The target is a LuxR family regulatory protein from Flavobacteriaceae, possibly a single domain of it: MHTLSKLLSDKELVYLSLTYQGVDKKAIAKKLRFKDNRTHRYIEKRIFDKLSVYNWHNAFRRAFYLQLLDRQDFLLIDIQKEASTISTEITEILNSTEIDDKEKELVIYLALLSFQIKIEYSYLFKEKE

The starting design is a 63-residue minibinder: MSKKQEKELRKLMKEMKEKFNEIKSLLASGKSSSKEEIIKKLSELKKVLNKIAKLQKEYAANQ

Backbone model:
Amino acid sequence: MHTLSKLLSDKELVYLSLTYQGVDKKAIAKKLRFKDNRTHRYIEKRIFDKLSVYNWHNAFRRAFYLQLLDRQDFLLIDIQKEASTISTEITEILNSTEIDDKEKELVIYLALLSFQIKIEYSYLFKEKE
Amino acid sequence: MSKKQEKELRKLMKEMKEKFNEIKSLLASGKSSSKEEIIKKLSELKKVLNKIAKLQKEYAANQ
């Protein structure tokens, strides 16, 4: 379909790419000149609706399939920062006394899976050239 | 990215998957004694991810 480049607006494409790269919400808002925090929920909902997804890891998966993200976006991920963030989050979950062990397993698994998919999908869709 | 860099990235991606699966197995065991081993495996995973980050920076520098 010739109109796939029009599926997301320019602002939505930038938001998707910066979110994929791990740029925090305050920095995204500054770059896109958001006037209030409700804009984050609005643009996220528009992206999710247009991609027919319900979470960011499936949004990234579909974005790579539709060529809205590519290897150049992967090269901008701050992997060391992402790795430190996920390690800290998992350690805090493991140390929590307020979360039962079954919920810890699920939350940690989803965090690791989301991170793994983010890294692997850029590789899988960049075969040649 | 050179053939050498692509081979190294594939190797590191495989190592990352192995560490992920080890952590998943420890989580599924449900043993409280697994907490310290999970933290150790997270440190090992972080080392693999740092190697991937180094390749990423090398490739970006050559662009």

The site is a mostly helical surface running from target Arg71 to Glu127. The binder's first helix lies along target Ile108, Tyr109, Leu112, Glu120 and Tyr123, while its second covers target Leu75, Ile79, Ala83, Ile90 and Leu94. All structures and binding outcomes here come from computation, not experiment. Each design makes one edit to the binder that is the running best.

The first design changes leucine 27, which rests against target Glu105 and Ile108, to lysine. It ranks far worse. The binder cannot be placed reliably, perhaps because a charged group suits this nonpolar contact poorly, even with a glutamate nearby.

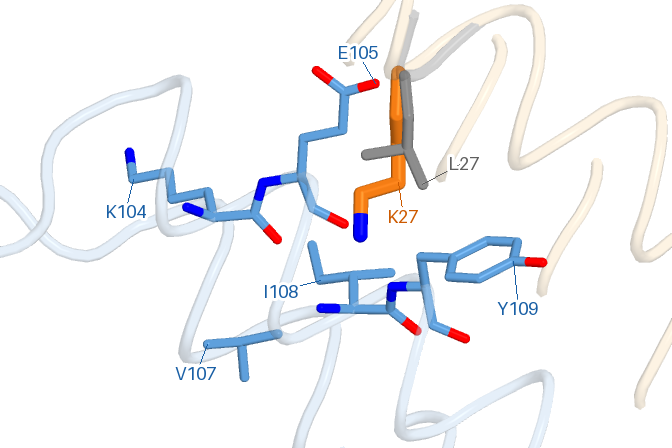
Leucine 27 to lysine, overlaid on the earlier pose near target Glu105 and Ile108, with the old side chain gray, the new one orange and target residues blue. In every panel, a dashed line is a polar contact in that particular model; the text follows the consensus of the predictions, so the two can differ.

Leucine 27 to phenylalanine puts a ring at the same contact with target Glu105 and Ile108. The edit is predicted to impair binding. Again no dependable pose emerges, which suggests that leucine's size and shape matter as well as its hydrophobicity.

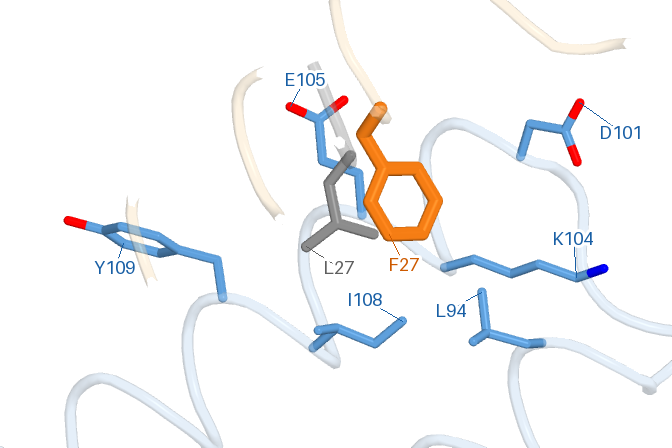
Leucine 27 to phenylalanine, with target Leu94, Glu105 and Ile108.

Binder phenylalanine 20, lying against target Tyr109, Leu112, Leu113 and Gln116, becomes tryptophan. This design ranks worse. Its placement is uncertain, but the larger ring may not fit such a closely surrounded position.

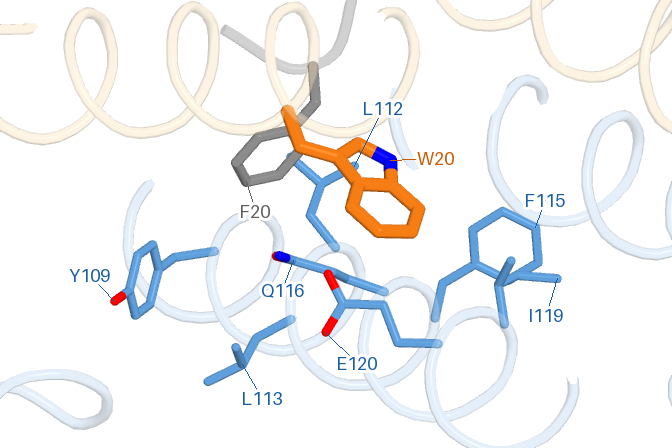
Phenylalanine 20 to tryptophan, with target Tyr109, Leu112, Leu113 and Gln116.

Alanine 53 to leucine enlarges a binder residue that meets target Ile79 and Gln80. The edit is predicted to be very damaging, and leaves no trustworthy pose. The helices probably approach too closely here to admit leucine.

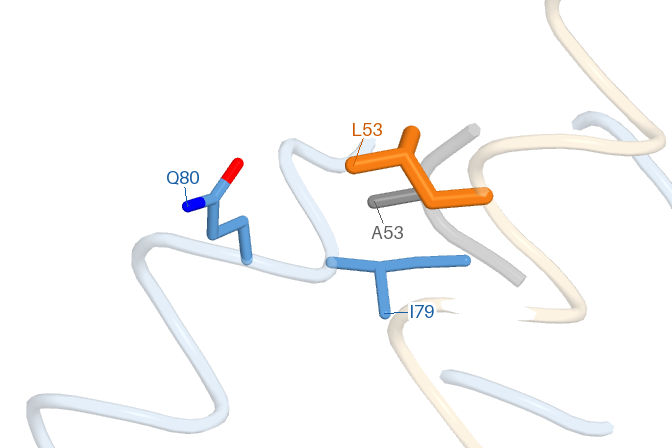
Alanine 53 to leucine, beside target Ile79 and Gln80.

Lysine 24, which leans on target Tyr109, is changed to leucine. The modelled interface improves, and this becomes the running best. Leu24 touches both Tyr109 and Leu112 of the target, a hydrophobic patch that likely prefers an uncharged partner. Elsewhere, binder Leu9 gains target Phe74, while binder Ile23 and Lys35 loosen against target Leu112 and Asn95, respectively.

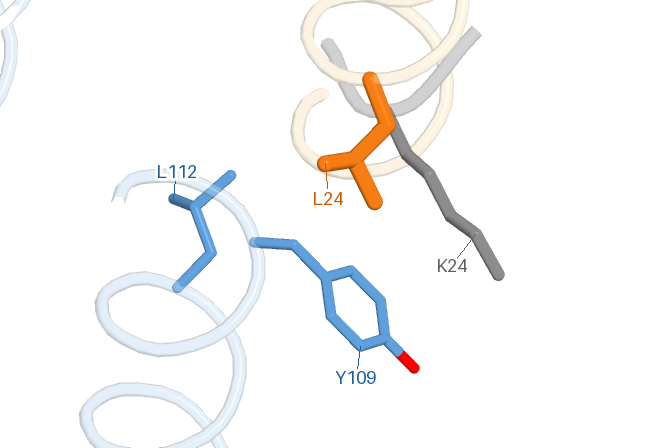
Lysine 24 to leucine, beside target Tyr109 and Leu112.

With Leu24 in place, binder lysine 17 only grazes target Gln116 and Glu120. Changing it to arginine leaves the ranking about the same, so the edit is not kept. Arg17 lies against target Glu120 and forms a salt bridge with it, and binder Met13 reaches target Phe74 and Glu120, but these contacts bring no evident gain.

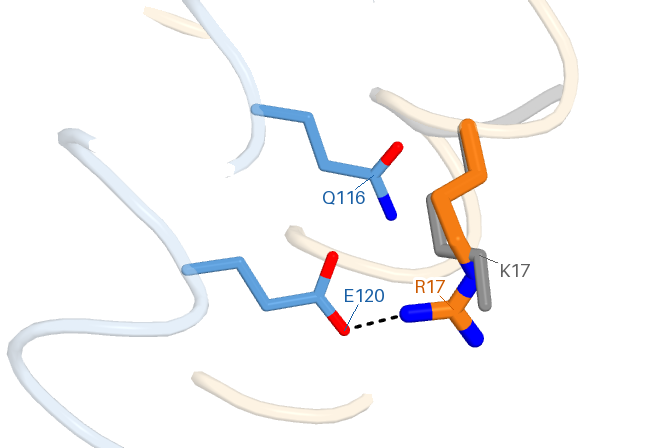
Lysine 17 to arginine, with target Gln116 and Glu120.

Leucine 49 to valine shortens a side chain that sits on target Ala83 and Phe115. The design ranks worse. Val49 keeps both partners and adds target Ile79, and binder Asn50 hydrogen-bonds to target Gln80. However, binder Leu9 and Gln56 lose their hold on target Phe74, including Gln56's hydrogen bond to its backbone, which may outweigh the gains.

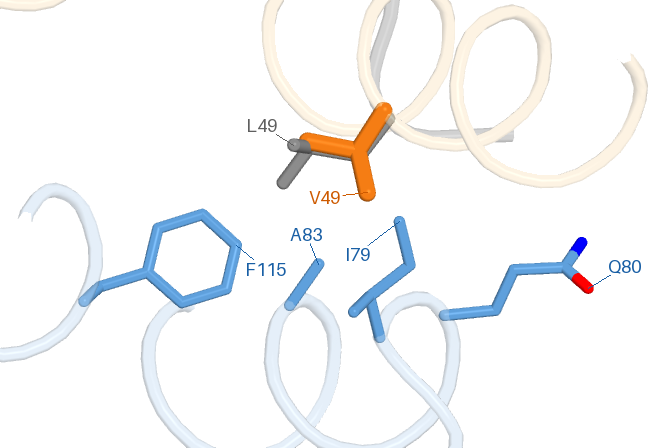
Leucine 49 to valine, with target Ile79, Ala83 and Phe115.

Binder methionine 13, in contact with target Tyr123, becomes phenylalanine. This is predicted to improve binding, and Phe13 joins Leu24 in the running best. The ring touches target Glu120 as well as Tyr123, and its broad, rigid face plausibly covers this stretch of helix better than flexible methionine does.

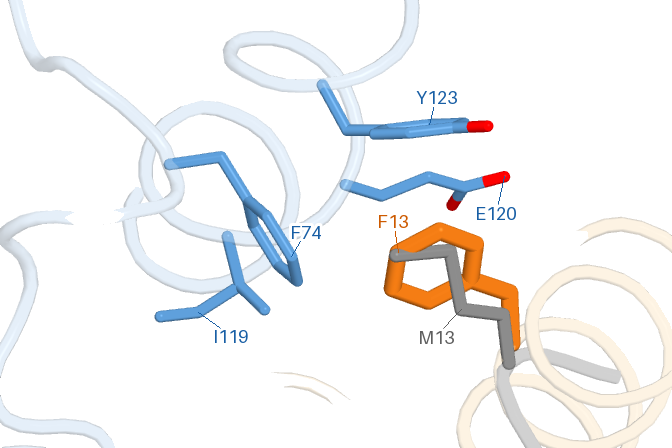
Methionine 13 to phenylalanine, with target Ile119, Glu120 and Tyr123.

Leucine 49, still against target Ala83 and Phe115, is changed to valine in the presence of Phe13. The modelled interface deteriorates sharply. Val49 again adds target Ile79, and despite other new contacts, binder Leu9 and Gln56 again let go of target Phe74. The repeat suggests that leucine's longer reach helps seat the binder against Phe74.

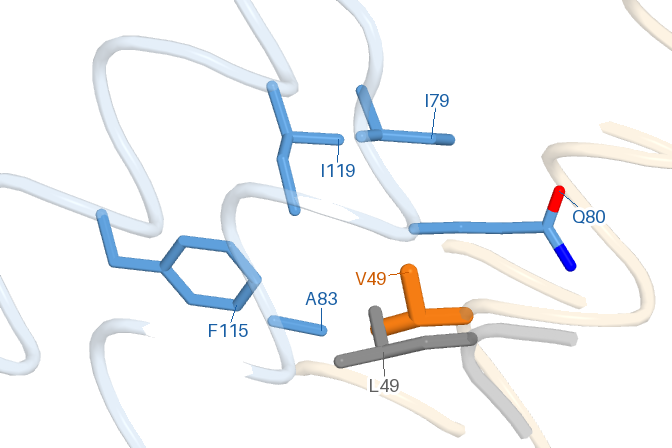
Leucine 49 to valine, with target Ile79, Ala83, Phe115 and Ile119.

Leucine 24 to tyrosine alters the binder's contact with target Tyr109 and Leu112. The edit is predicted to be tolerated, with no real advantage, and Leu24 stays. Tyr24 retains both contacts and hydrogen-bonds to target Gln116 and the backbone of target Leu113. Covering the patch seems to be what counts; the new bonds may only repay the cost of displacing water.

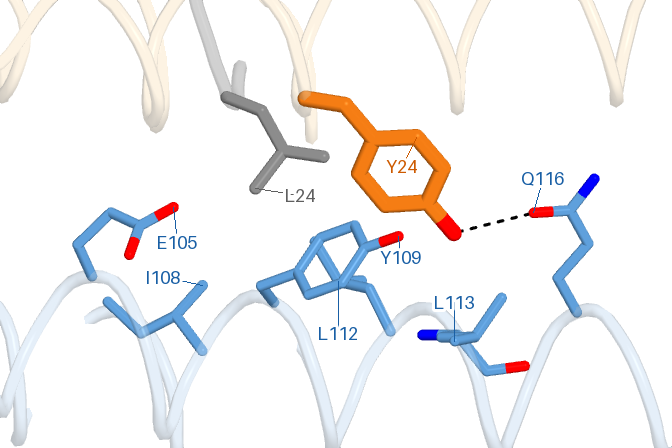
Leucine 24 to tyrosine, with target Tyr109, Leu112, Leu113 and Gln116.

Binder arginine 10, now just brushing target Leu124, becomes tyrosine. The result ranks far worse. Tyr10 settles against target Tyr123, a contact that does not explain the drop.

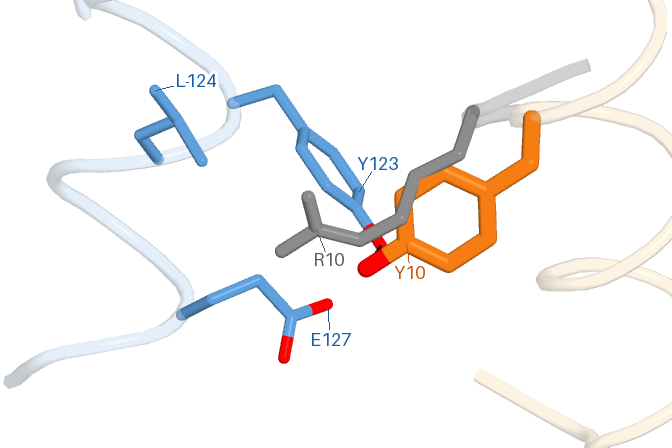
Arginine 10 to tyrosine, near target Tyr123, Leu124 and Glu127.

Leucine 42 to phenylalanine adds bulk where the binder meets target Ile90. It is predicted to impair binding severely. Phe42 keeps Ile90 and also reaches target Leu112, but the ring may be too bulky to sit comfortably between those target helices.

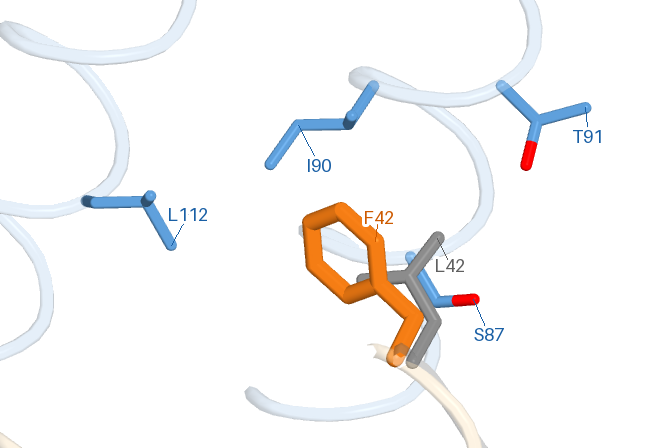
Leucine 42 to phenylalanine, with target Ser87, Ile90 and Leu112.

Isoleucine 23, which makes only glancing contact with target Ile108 and Leu112, is trimmed to alanine. This design ranks far worse. Ala23 still skims target Leu112, and contacts with target Ile119 and Ile79 appear elsewhere, so the interface offers no clear cause. Isoleucine may support neighbouring side chains or the binder's own core.

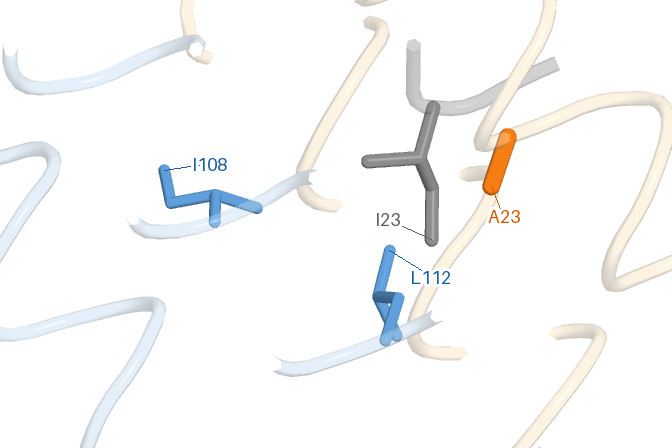
Isoleucine 23 to alanine, near target Ile108 and Leu112.

Lysine 17 to arginine returns, now with Phe13 present and the lysine touching target Glu120 and forming a salt bridge to it. The edit is predicted to be advantageous and enters the running best. Arg17 keeps the salt bridge, and binder Phe13 gains target Ile119. Since the same edit is neutral alongside Met13, its benefit probably depends on the ring one helical turn away.

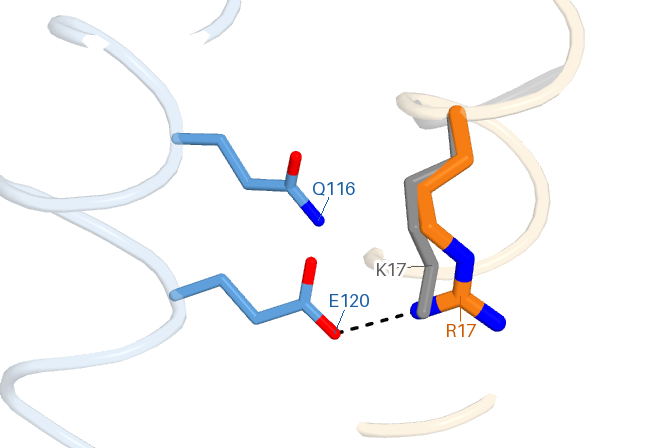
Lysine 17 to arginine, beside target Gln116 and Glu120.

Binder leucine 9, nestled against target Phe74 and Tyr123, becomes glutamate. The modelled interface deteriorates greatly. Glu9 finds no lasting partner and the binder shifts, gaining some contacts but losing others, including its Gln56 hydrogen bond to target Phe74. A carboxylate is likely a poor match for these aromatic rings.

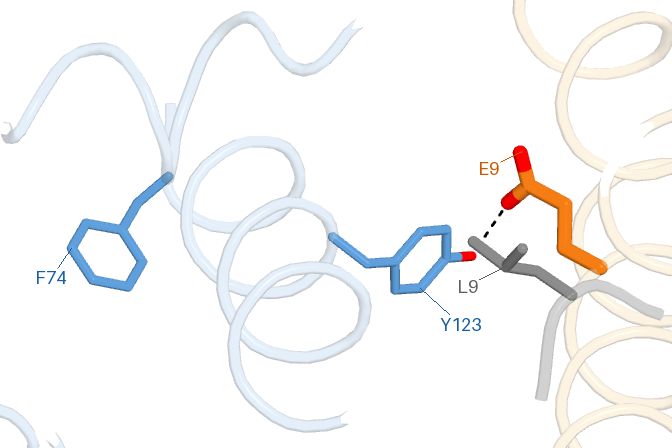
Leucine 9 to glutamate, with target Phe74 and Tyr123.

Arginine 10 to glutamate reverses a binder charge at the fringe of target Tyr123 and Leu124. The ranking is essentially unchanged, and Arg10 stays. Glu10 makes no consistent target contact, while binder Glu6 comes near the like-charged target Glu127 and binder Met16 meets target Gln116. Given the tyrosine result, position 10 may prefer a flexible, water-friendly side chain of either charge.

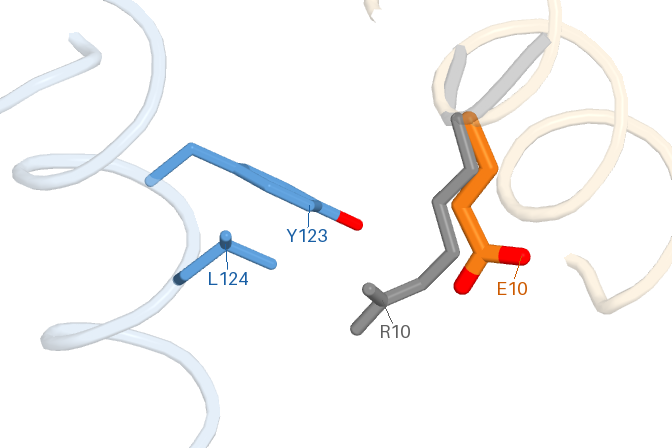
Arginine 10 to glutamate, near target Tyr123 and Leu124.

Binder lysine 46, in faint contact with target Ala83 and Ser84, is changed to isoleucine. The design ranks worse. Ile46 rests on target Ala83, and binder Ile23 and Leu49 gain contacts, while binder Met1 loses target Tyr123. These changes give no clear reason for the decline.

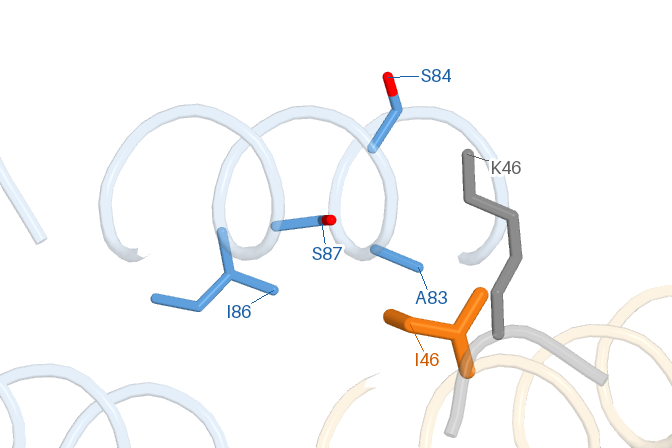
Lysine 46 to isoleucine, with target Ala83, Ser84 and Ser87.

The best design overall ranks far better than the start and carries lysine 24 to leucine, methionine 13 to phenylalanine and lysine 17 to arginine: MSKKQEKELRKLFKEMREKFNEILSLLASGKSSSKEEIIKKLSELKKVLNKIAKLQKEYAANQ

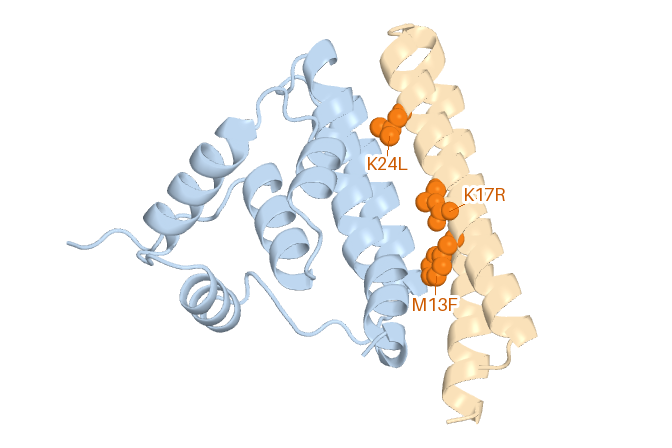
The final complex, with the target pale blue, the binder pale orange and the edited side chains as orange spheres.

The predictions favor a binder with a closely fitted hydrophobic face. On the first helix, that means Leu9 against target Phe74 and Tyr123, Phe13 over target Ile119 and Tyr123, Phe20 on target Leu112 and Phe115, leucine or tyrosine at 24 on target Tyr109, and Leu27 by target Ile108. Alongside Phe13, binder Arg17 is the preferred partner for target Glu120. On the second helix, they favor Leu42 at target Ile90, Leu49 at target Ala83 and Phe115, and a small Ala53 at target Ile79. Binder Gln56 is never edited, but its bond to the target Phe74 backbone disappears in several poorer designs and seems worth preserving.

The predictions disfavor glutamate at binder position 9, lysine at 27, extra bulk at 20, 27, 42 or 53, shorter side chains at 23 or 49, tyrosine at 10 and isoleucine at 46. Added contacts alone are a poor guide: several designs gain them and still rank worse.